# A nanobody against a ribbon-helix-helix protein

An aspartate stands out from a helix at this site, placing a negative charge right beside a patch of leucines. It belongs to the target, a ribbon-helix-helix domain-containing protein from Alphaproteobacteria. The binder is a 113-residue nanobody.

Target sequence: MGTSLKSHNVVVNGHRTSMRLEPEMWEALRDISLRENLSINQLCSLVNKVRDRSSLTSAVRVFALAYFRSVAANLDEPAPGHHSMTTPQPLDAALGLTRQQIVAERPQRPV

Starting nanobody: QVQLQESGGGLVQPGGSLRLSCAASGTQSFSGSAGWYRQAPGKERELVASIYSSDVTLYAESVEGRFTISRDNVKNTLYLQMNSLKPEDTAMYYCRDMRRNSWGQGTQVTVSS

Predicted complex (target, then binder):
Amino acid sequence: MGTSLKSHNVVVNGHRTSMRLEPEMWEALRDISLRENLSINQLCSLVNKVRDRSSLTSAVRVFALAYFRSVAANLDEPAPGHHSMTTPQPLDAALGLTRQQIVAERPQRPV
Amino acid sequence: QVQLQESGGGLVQPGGSLRLSCAASGTQSFSGSAGWYRQAPGKERELVASIYSSDVTLYAESVEGRFTISRDNVKNTLYLQMNSLKPEDTAMYYCRDMRRNSWGQGTQVTVSS
């Protein structure tokens, strides 16, 4: 199975860097960009600011997943009038979950 | 419903500073995402700065390093400190509570010599 990763340059905190993500991940970022009216550079900058130990690409994948899970959860609100003005917006929820996913499962490898 | 009132705009010379305030009334605070937008005559409204519930901030490239967004959750107030103002910053400035998609009425900032 060949890799499907595609490389694109992004500008994060004023620094150009390269990211390699699946085409489907780039599509997800473009969808979020349209929904939130933010550029992909701005989204990656937000993710970069909230991540800690994970790589930017790992944090972006978590962010995108958390974003659409939050969208889906909002669609499943069951009760009329239950809609709370305190319900987090998908972008806020995703940034919060991305911050909380700071532990990378990277084993130490003494060679 | 949340009602938002901007203040602190005015006429200032290039290189000057202004501090905008946005007070929220009615129901609850700026606990979620909030931001400042601006609209110059003949242009679309654009994001200037935003702050999220994690306190992470985002700035438009044209204002980075000159403007600072902040909030006081006790006073339920959003701020924009604007330094090193340029004529290109002339616009109507609006605050927004993104959780409620509520907008203020706006405050005019005019940078002119």

All structures and binding outcomes here are predictions from modeled interfaces, not measurements. Residues are numbered sequentially along each chain, without an antibody numbering scheme.

Initially, the binder's Ser33 (CDR1) and Ser53 (CDR2) hydrogen-bond to that aspartate, Asp92. Also in CDR2, Tyr52, Val56 and Leu58 cover the target's helices around Leu46, while Thr57 makes a backbone hydrogen bond to target Lys49. In CDR3, Arg99 and Arg100 meet the target loop containing Met85. Each mutant is compared with the template, the best design so far.

## R99A

R99A leaves predicted affinity essentially unchanged. The binder's arginine packs against target Met85 and hydrogen-bonds to its backbone; alanine keeps only a main-chain bond to Gln89. The long side chain seems dispensable, but the template stays as it is.

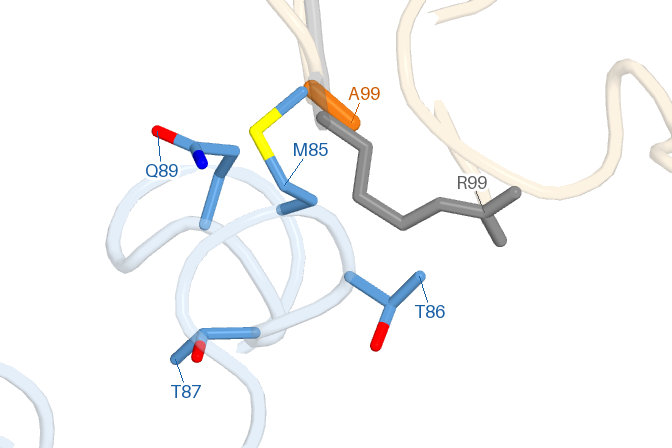
R99A near target Met85 and Gln89, with the old side chain gray, the new one orange and target residues blue. The close-ups each come from a single predicted structure, whose polar contacts are dashed; some don't hold up in repeat predictions, and the text doesn't count them.

## S53H/R99L/R100V

Computed binding goes down with S53H/R99L/R100V. His53 retains the backbone bond and packing against target Asp92 but loses serine's side-chain bond. Leu99 and Val100 only graze the Met85 loop. Either weakened region could be responsible.

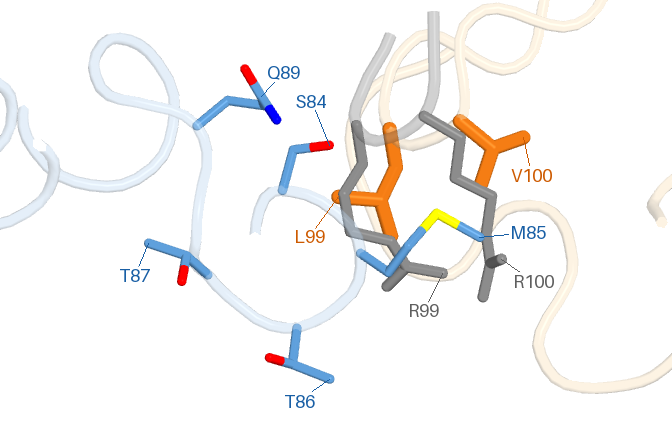
R99L and R100V beside target Met85, Thr87 and Gln89.

## Y52H/V56A/R99K/R100T

Y52H/V56A/R99K/R100T gives a large predicted loss, with no reliable pose. In the template, Tyr52 rests on target Leu46, Leu91 and Leu95, and Val56 on Leu46, Lys49 and Val50. Smaller residues may cover this greasy surface poorly, though the Met85 contacts of both CDR3 arginines are also at stake.

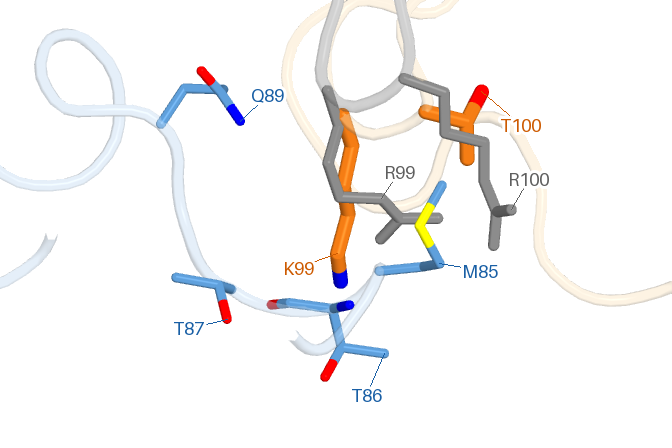
R99K and R100T, overlaid on the template's pose, near target Met85 and Gln89.

## Y52V/S53N/V56A/R100V

The calculation strongly disfavors Y52V/S53N/V56A/R100V and finds no convincing complex. The mutant removes the ring over the target's leucines and changes a serine bonded to Asp92, while shortening two other contacting side chains. Their effects cannot be separated.

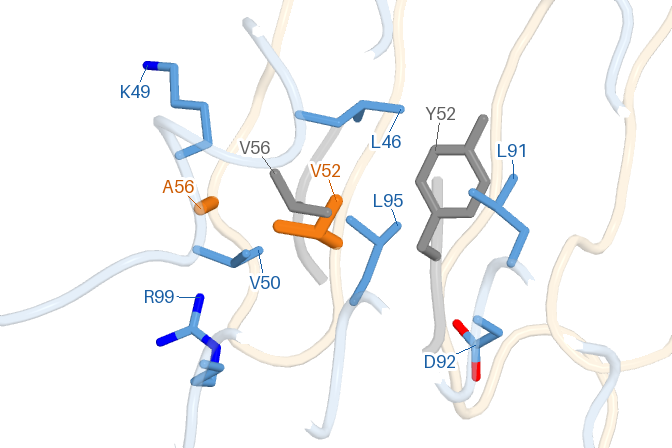
Y52V and V56A with target Leu46, Val50, Leu91 and Leu95.

## Y52W

With Y52W alone, predicted affinity decreases sharply, and the pose becomes uncertain. Tryptophan is aromatic and hydrophobic, yet it cannot stand in for tyrosine. Its double ring may be too bulky for the space among target Leu46, Leu91 and Leu95.

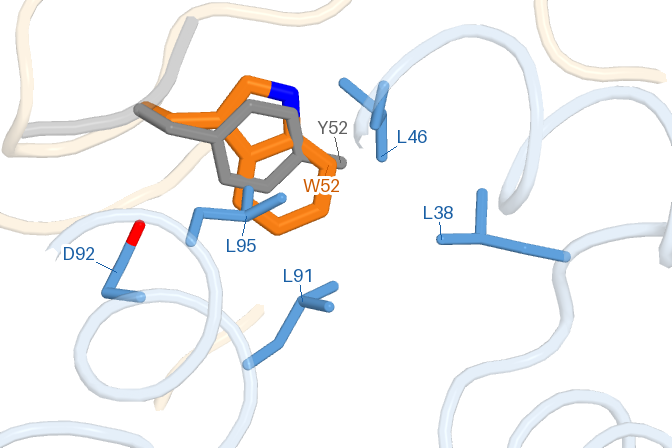
Y52W among target Leu46, Leu91 and Leu95.

## Y52N/S53P/Y59R

Predicted affinity is far lower for Y52N/S53P/Y59R, which has no dependable pose. Asparagine is a poor chemical match for the target's leucines, and proline constrains the backbone facing Asp92. The binder's Tyr59 has no stable target contact to lose, making the other two likelier culprits.

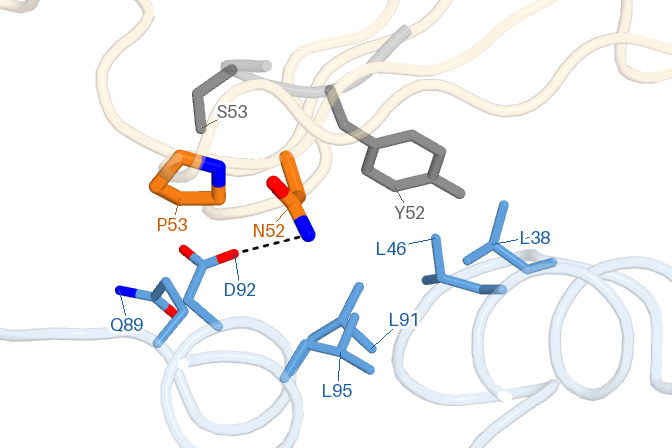
Y52N and S53P near target Leu46, Asp92 and Leu95.

## G32E/S54L/M98K/R99A

G32E/S54L/M98K/R99A yields a predicted gain and becomes the template. Leu54 packs against the target's Val50 and Arg99, which serine scarcely reached. Lys98 forms a salt bridge with target Glu36, where methionine only brushed Gln89. Ala99 gives up Met85 and rests on Gln89.

Around target Asp92, Ser33 loses its backbone bond, Ser53 now bonds to the aspartate's backbone, and Glu32 brings a like charge close. The new packing and salt bridge plausibly outweigh that repulsion, although neither is tested alone.

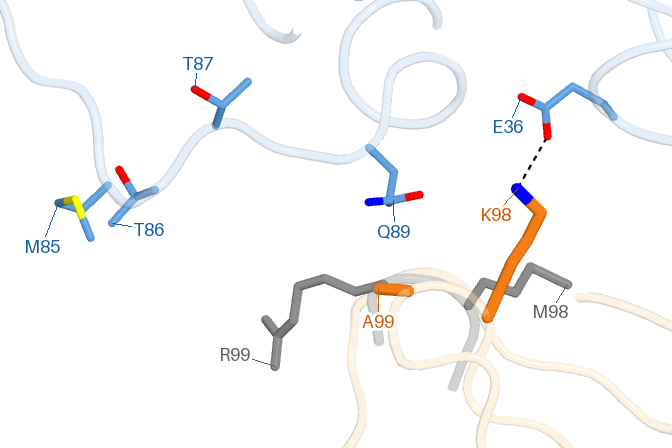
R99A and M98K with target Glu36, Met85 and Gln89.

## S53Y/L54Y/V56W/A99T

Computed binding drops steeply for S53Y/L54Y/V56W/A99T, and no trustworthy pose emerges. Three large aromatics enter a CDR2 stretch that already fits against target Asp92, Val50 and Leu46. Crowding is a reasonable guess, with the contribution of Thr99 unknown.

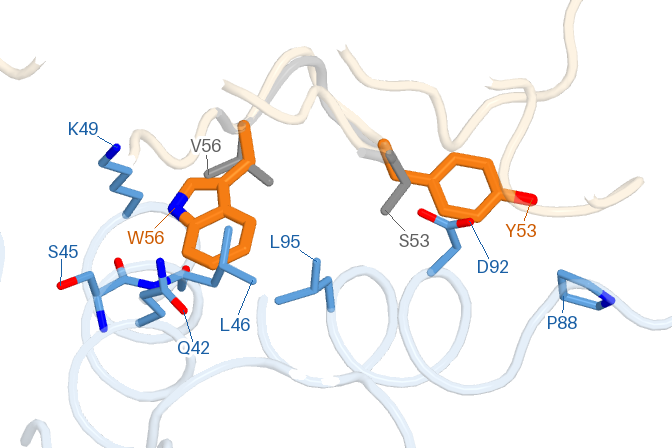
V56W and S53Y, superposed on the template's pose, near target Leu46, Lys49 and Asp92.

## S53N/L54V/L58R/Y59R

S53N/L54V/L58R/Y59R is heavily disfavored by the calculation, leaving its placement unresolved. The template's Leu58 packs against target Leu38, Gln42 and Leu46, a largely nonpolar setting that probably suits arginine badly. The replacements at 53 and 54 may also disturb contacts with Asp92 and Val50.

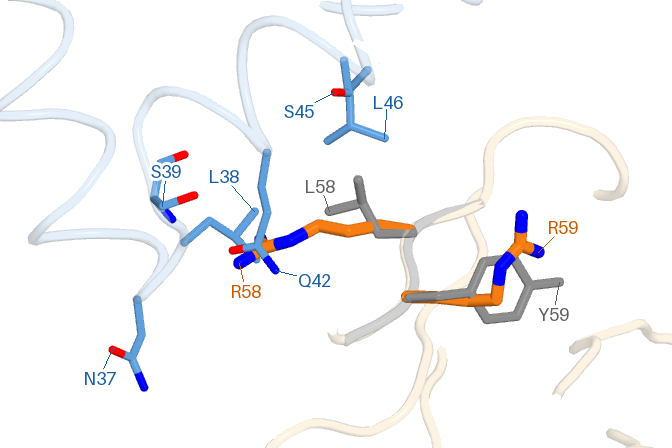
L58R and Y59R, placed on the template's pose, near target Leu38, Gln42 and Leu46.

## E32S/Y52H/S53Y/V56S

A large predicted loss follows E32S/Y52H/S53Y/V56S, again without a credible pose. Ser32 removes the like charge near target Asp92, but any relief is apparently swamped. Positions 52 and 56 become more polar over the leucines, and 53 becomes much bulkier.

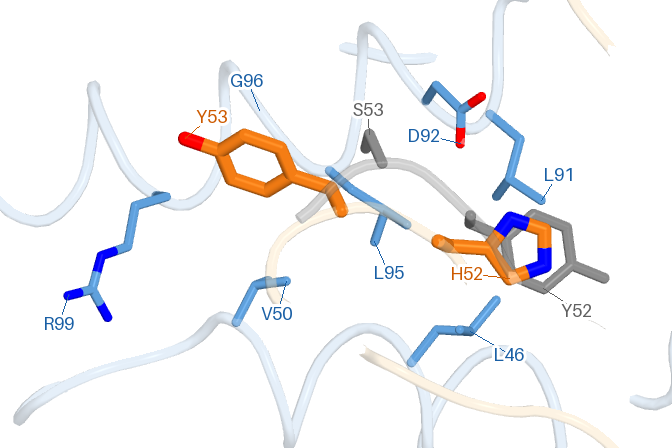
S53Y and Y52H beside target Leu46, Asp92 and Leu95.

## Y52F

Removing a single hydroxyl with Y52F lowers predicted affinity. Phenylalanine packs against the same target residues, Leu46, Leu91 and Leu95, so the contacts do not explain the preference for tyrosine.

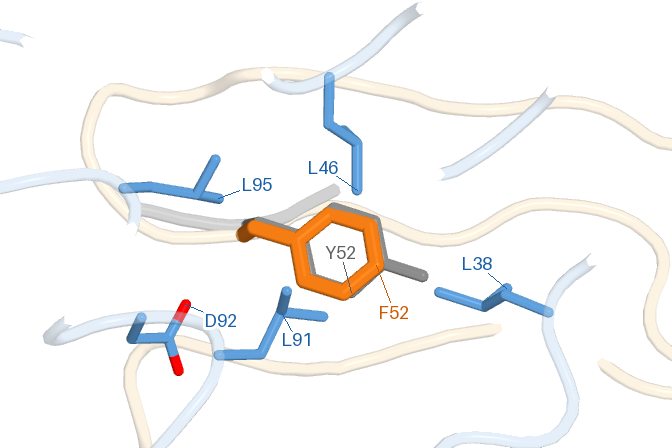
Y52F against target Leu46, Leu91 and Leu95.

## A99Y

Computed binding goes down with A99Y. Alanine touches target Gln89; tyrosine adds packing on Met85 and a hydrogen bond to the Ser84 backbone. The binder's Lys98 also gains a bond to the Glu36 backbone. Extra contacts need not improve a design, and these leave the loss unexplained.

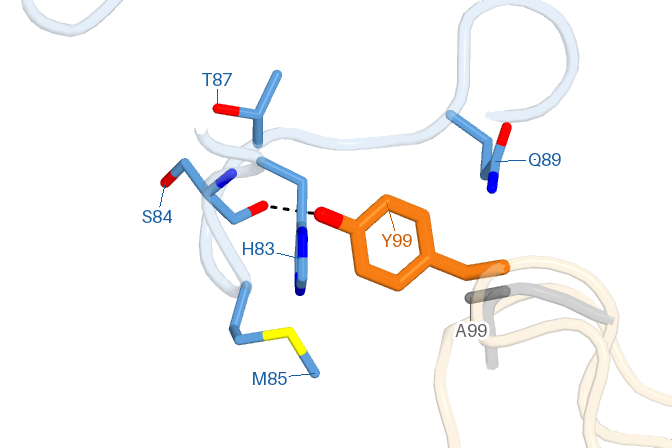
A99Y near target Ser84, Met85 and Gln89.

## E32T/K98W/A99Y

For E32T/K98W/A99Y, predicted affinity is much lower and the pose is unreliable. Tryptophan cannot reproduce the salt bridge from Lys98 to target Glu36. That may compound the cost of Tyr99, although Thr32, near Asp92, could also contribute.

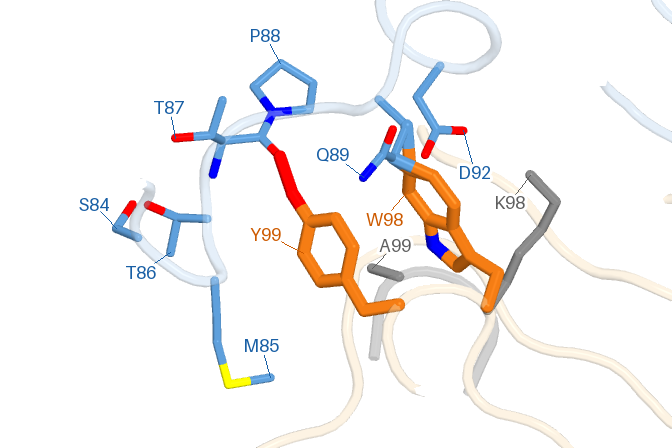
A99Y and K98W beside target Met85, Gln89 and Asp92.

## S33G

S33G increases predicted affinity, making this mutant the template. Serine's side-chain bond to target Asp92 gives way to a bond from glycine's backbone. The binder's Glu32 now packs against Gln89 and Asp92, and Tyr52 also reaches Asp92. Removing the side chain probably lets CDR1 settle closer.

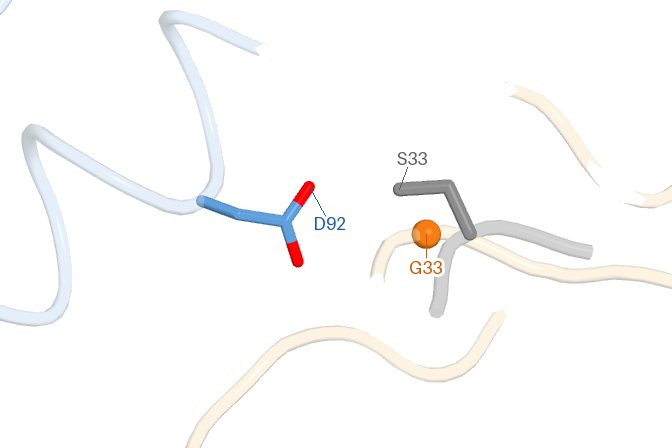
S33G next to target Asp92.

## S53Y

The calculation disfavors S53Y. Tyrosine keeps the main-chain bond to target Asp92 and reaches Gly96, but loses serine's bond to the Asp92 backbone. Neighboring Leu54 also leaves target Val50, suggesting that the ring displaces CDR2.

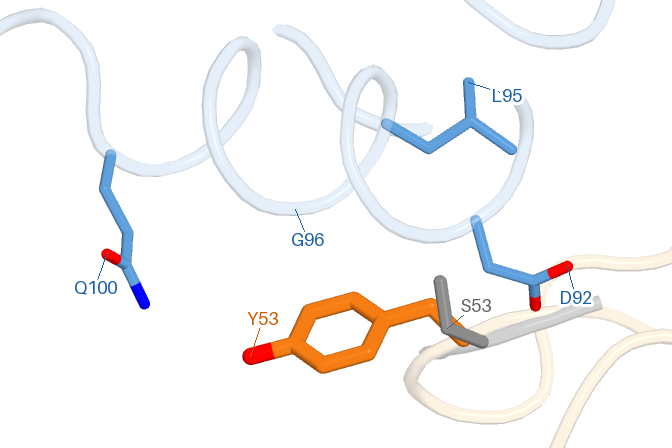
S53Y with target Asp92, Leu95 and Gly96.

## S53P

Predicted affinity plunges with S53P, and no pose is dependable. Proline lacks the backbone NH with which residue 53 can donate a hydrogen bond to target Asp92. Losing that bond, or distorting the loop, would account for the result.

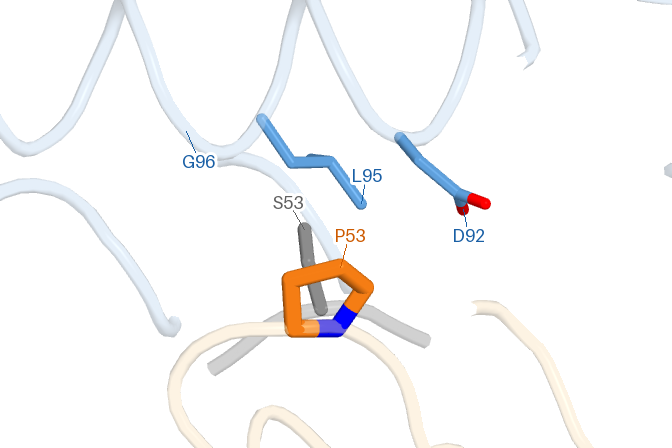
S53P near target Asp92, Leu95 and Gly96.

## E32R/L58V/K98Y/R100Y

E32R/L58V/K98Y/R100Y brings a predicted loss. Despite its complementary charge, Arg32 hardly contacts target Asp92, and both the Gly33 bond and Ser53 packing there disappear. Val58 no longer reaches target Leu38, and Tyr98 forfeits the Glu36 salt bridge. Tyr100 packs on Thr86 as arginine did. Several losses could share the blame.

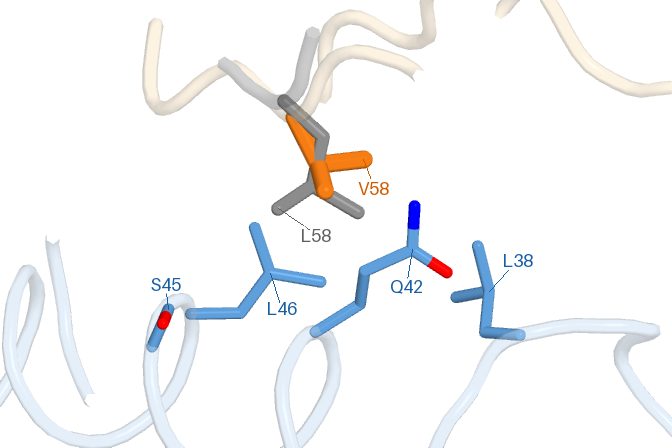
L58V beside target Leu38, Gln42 and Leu46.

## S53A/V56A/R100Y

S53A/V56A/R100Y is favored by the calculation and takes over as template. Ala53 keeps the main-chain bond and packing against target Asp92, so serine's hydroxyl appears unnecessary. Ala56 largely withdraws from Leu46 and Lys49, and Tyr52 loses its Asp92 contact. Tyr100 adds target Met85 to its packing on Thr86. That broader coverage may help, but no replacement can be credited individually.

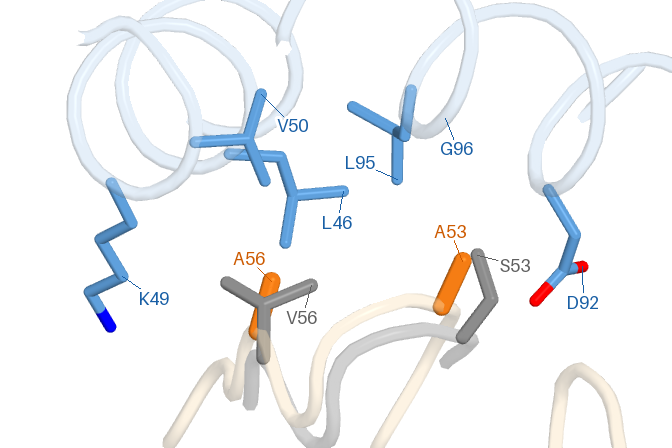
S53A and V56A near target Leu46, Lys49 and Asp92.

## G33S

Restoring serine with G33S makes computed binding go down. The backbone bond to target Asp92 reverts to a side-chain bond, and new packing of Ala99 on target Gln89 does not compensate. Glycine is thus preferred in two backgrounds.

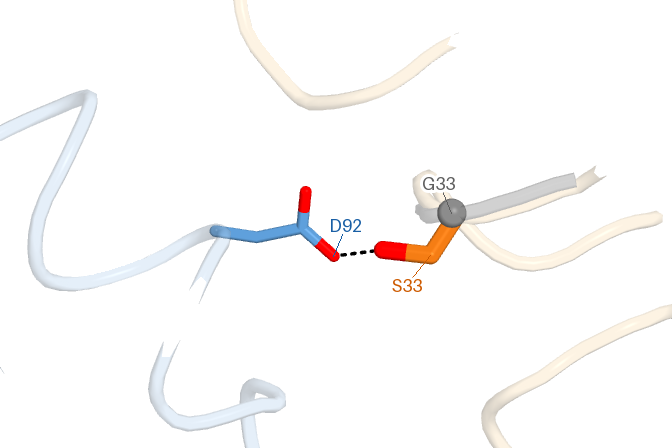
G33S beside target Asp92.

## The final design

The best design is the template produced by S53A/V56A/R100Y. It carries G32E/S33G/S53A/S54L/V56A/M98K/R99A/R100Y relative to the start, with a confidently modeled interface and far higher predicted affinity.

Final nanobody: QVQLQESGGGLVQPGGSLRLSCAASGTQSFSEGAGWYRQAPGKERELVASIYALDATLYAESVEGRFTISRDNVKNTLYLQMNSLKPEDTAMYYCRDKAYNSWGQGTQVTVSS

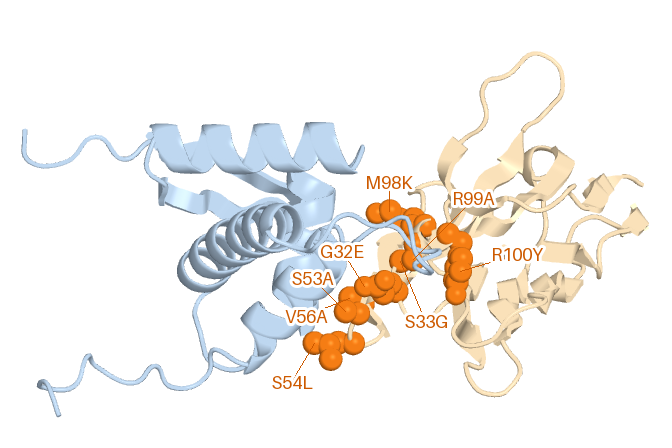
The final complex, with the target pale blue, the binder pale orange and side chains that differ from the start as orange spheres.

## What this target wants

The predictions favor meeting target Asp92 with the binder's backbone, using glycine at 33 and a small residue, alanine or serine, at 53. Over target Leu46, Leu91 and Leu95 they favor Tyr52, with even phenylalanine falling short. Leu54 and Leu58 extend the hydrophobic cover to target Val50 and Leu38, Thr57 holds Lys49 through its backbone, and position 56 can be small.

In CDR3, the favored combination pairs Lys98 with target Glu36, lets Ala99 form a backbone bond with Thr87, and lays Tyr100 on Met85 and Thr86. Evidence for Leu54, Leu58, Lys98 and Tyr100 comes only from combined replacements. Glu32 is tolerated despite the like charge of Asp92.

The calculations argue against proline or tyrosine at 53, tryptophan at 52, serine at 33 and tyrosine at 99. They also counsel caution with bulky or charged additions across the leucine patch.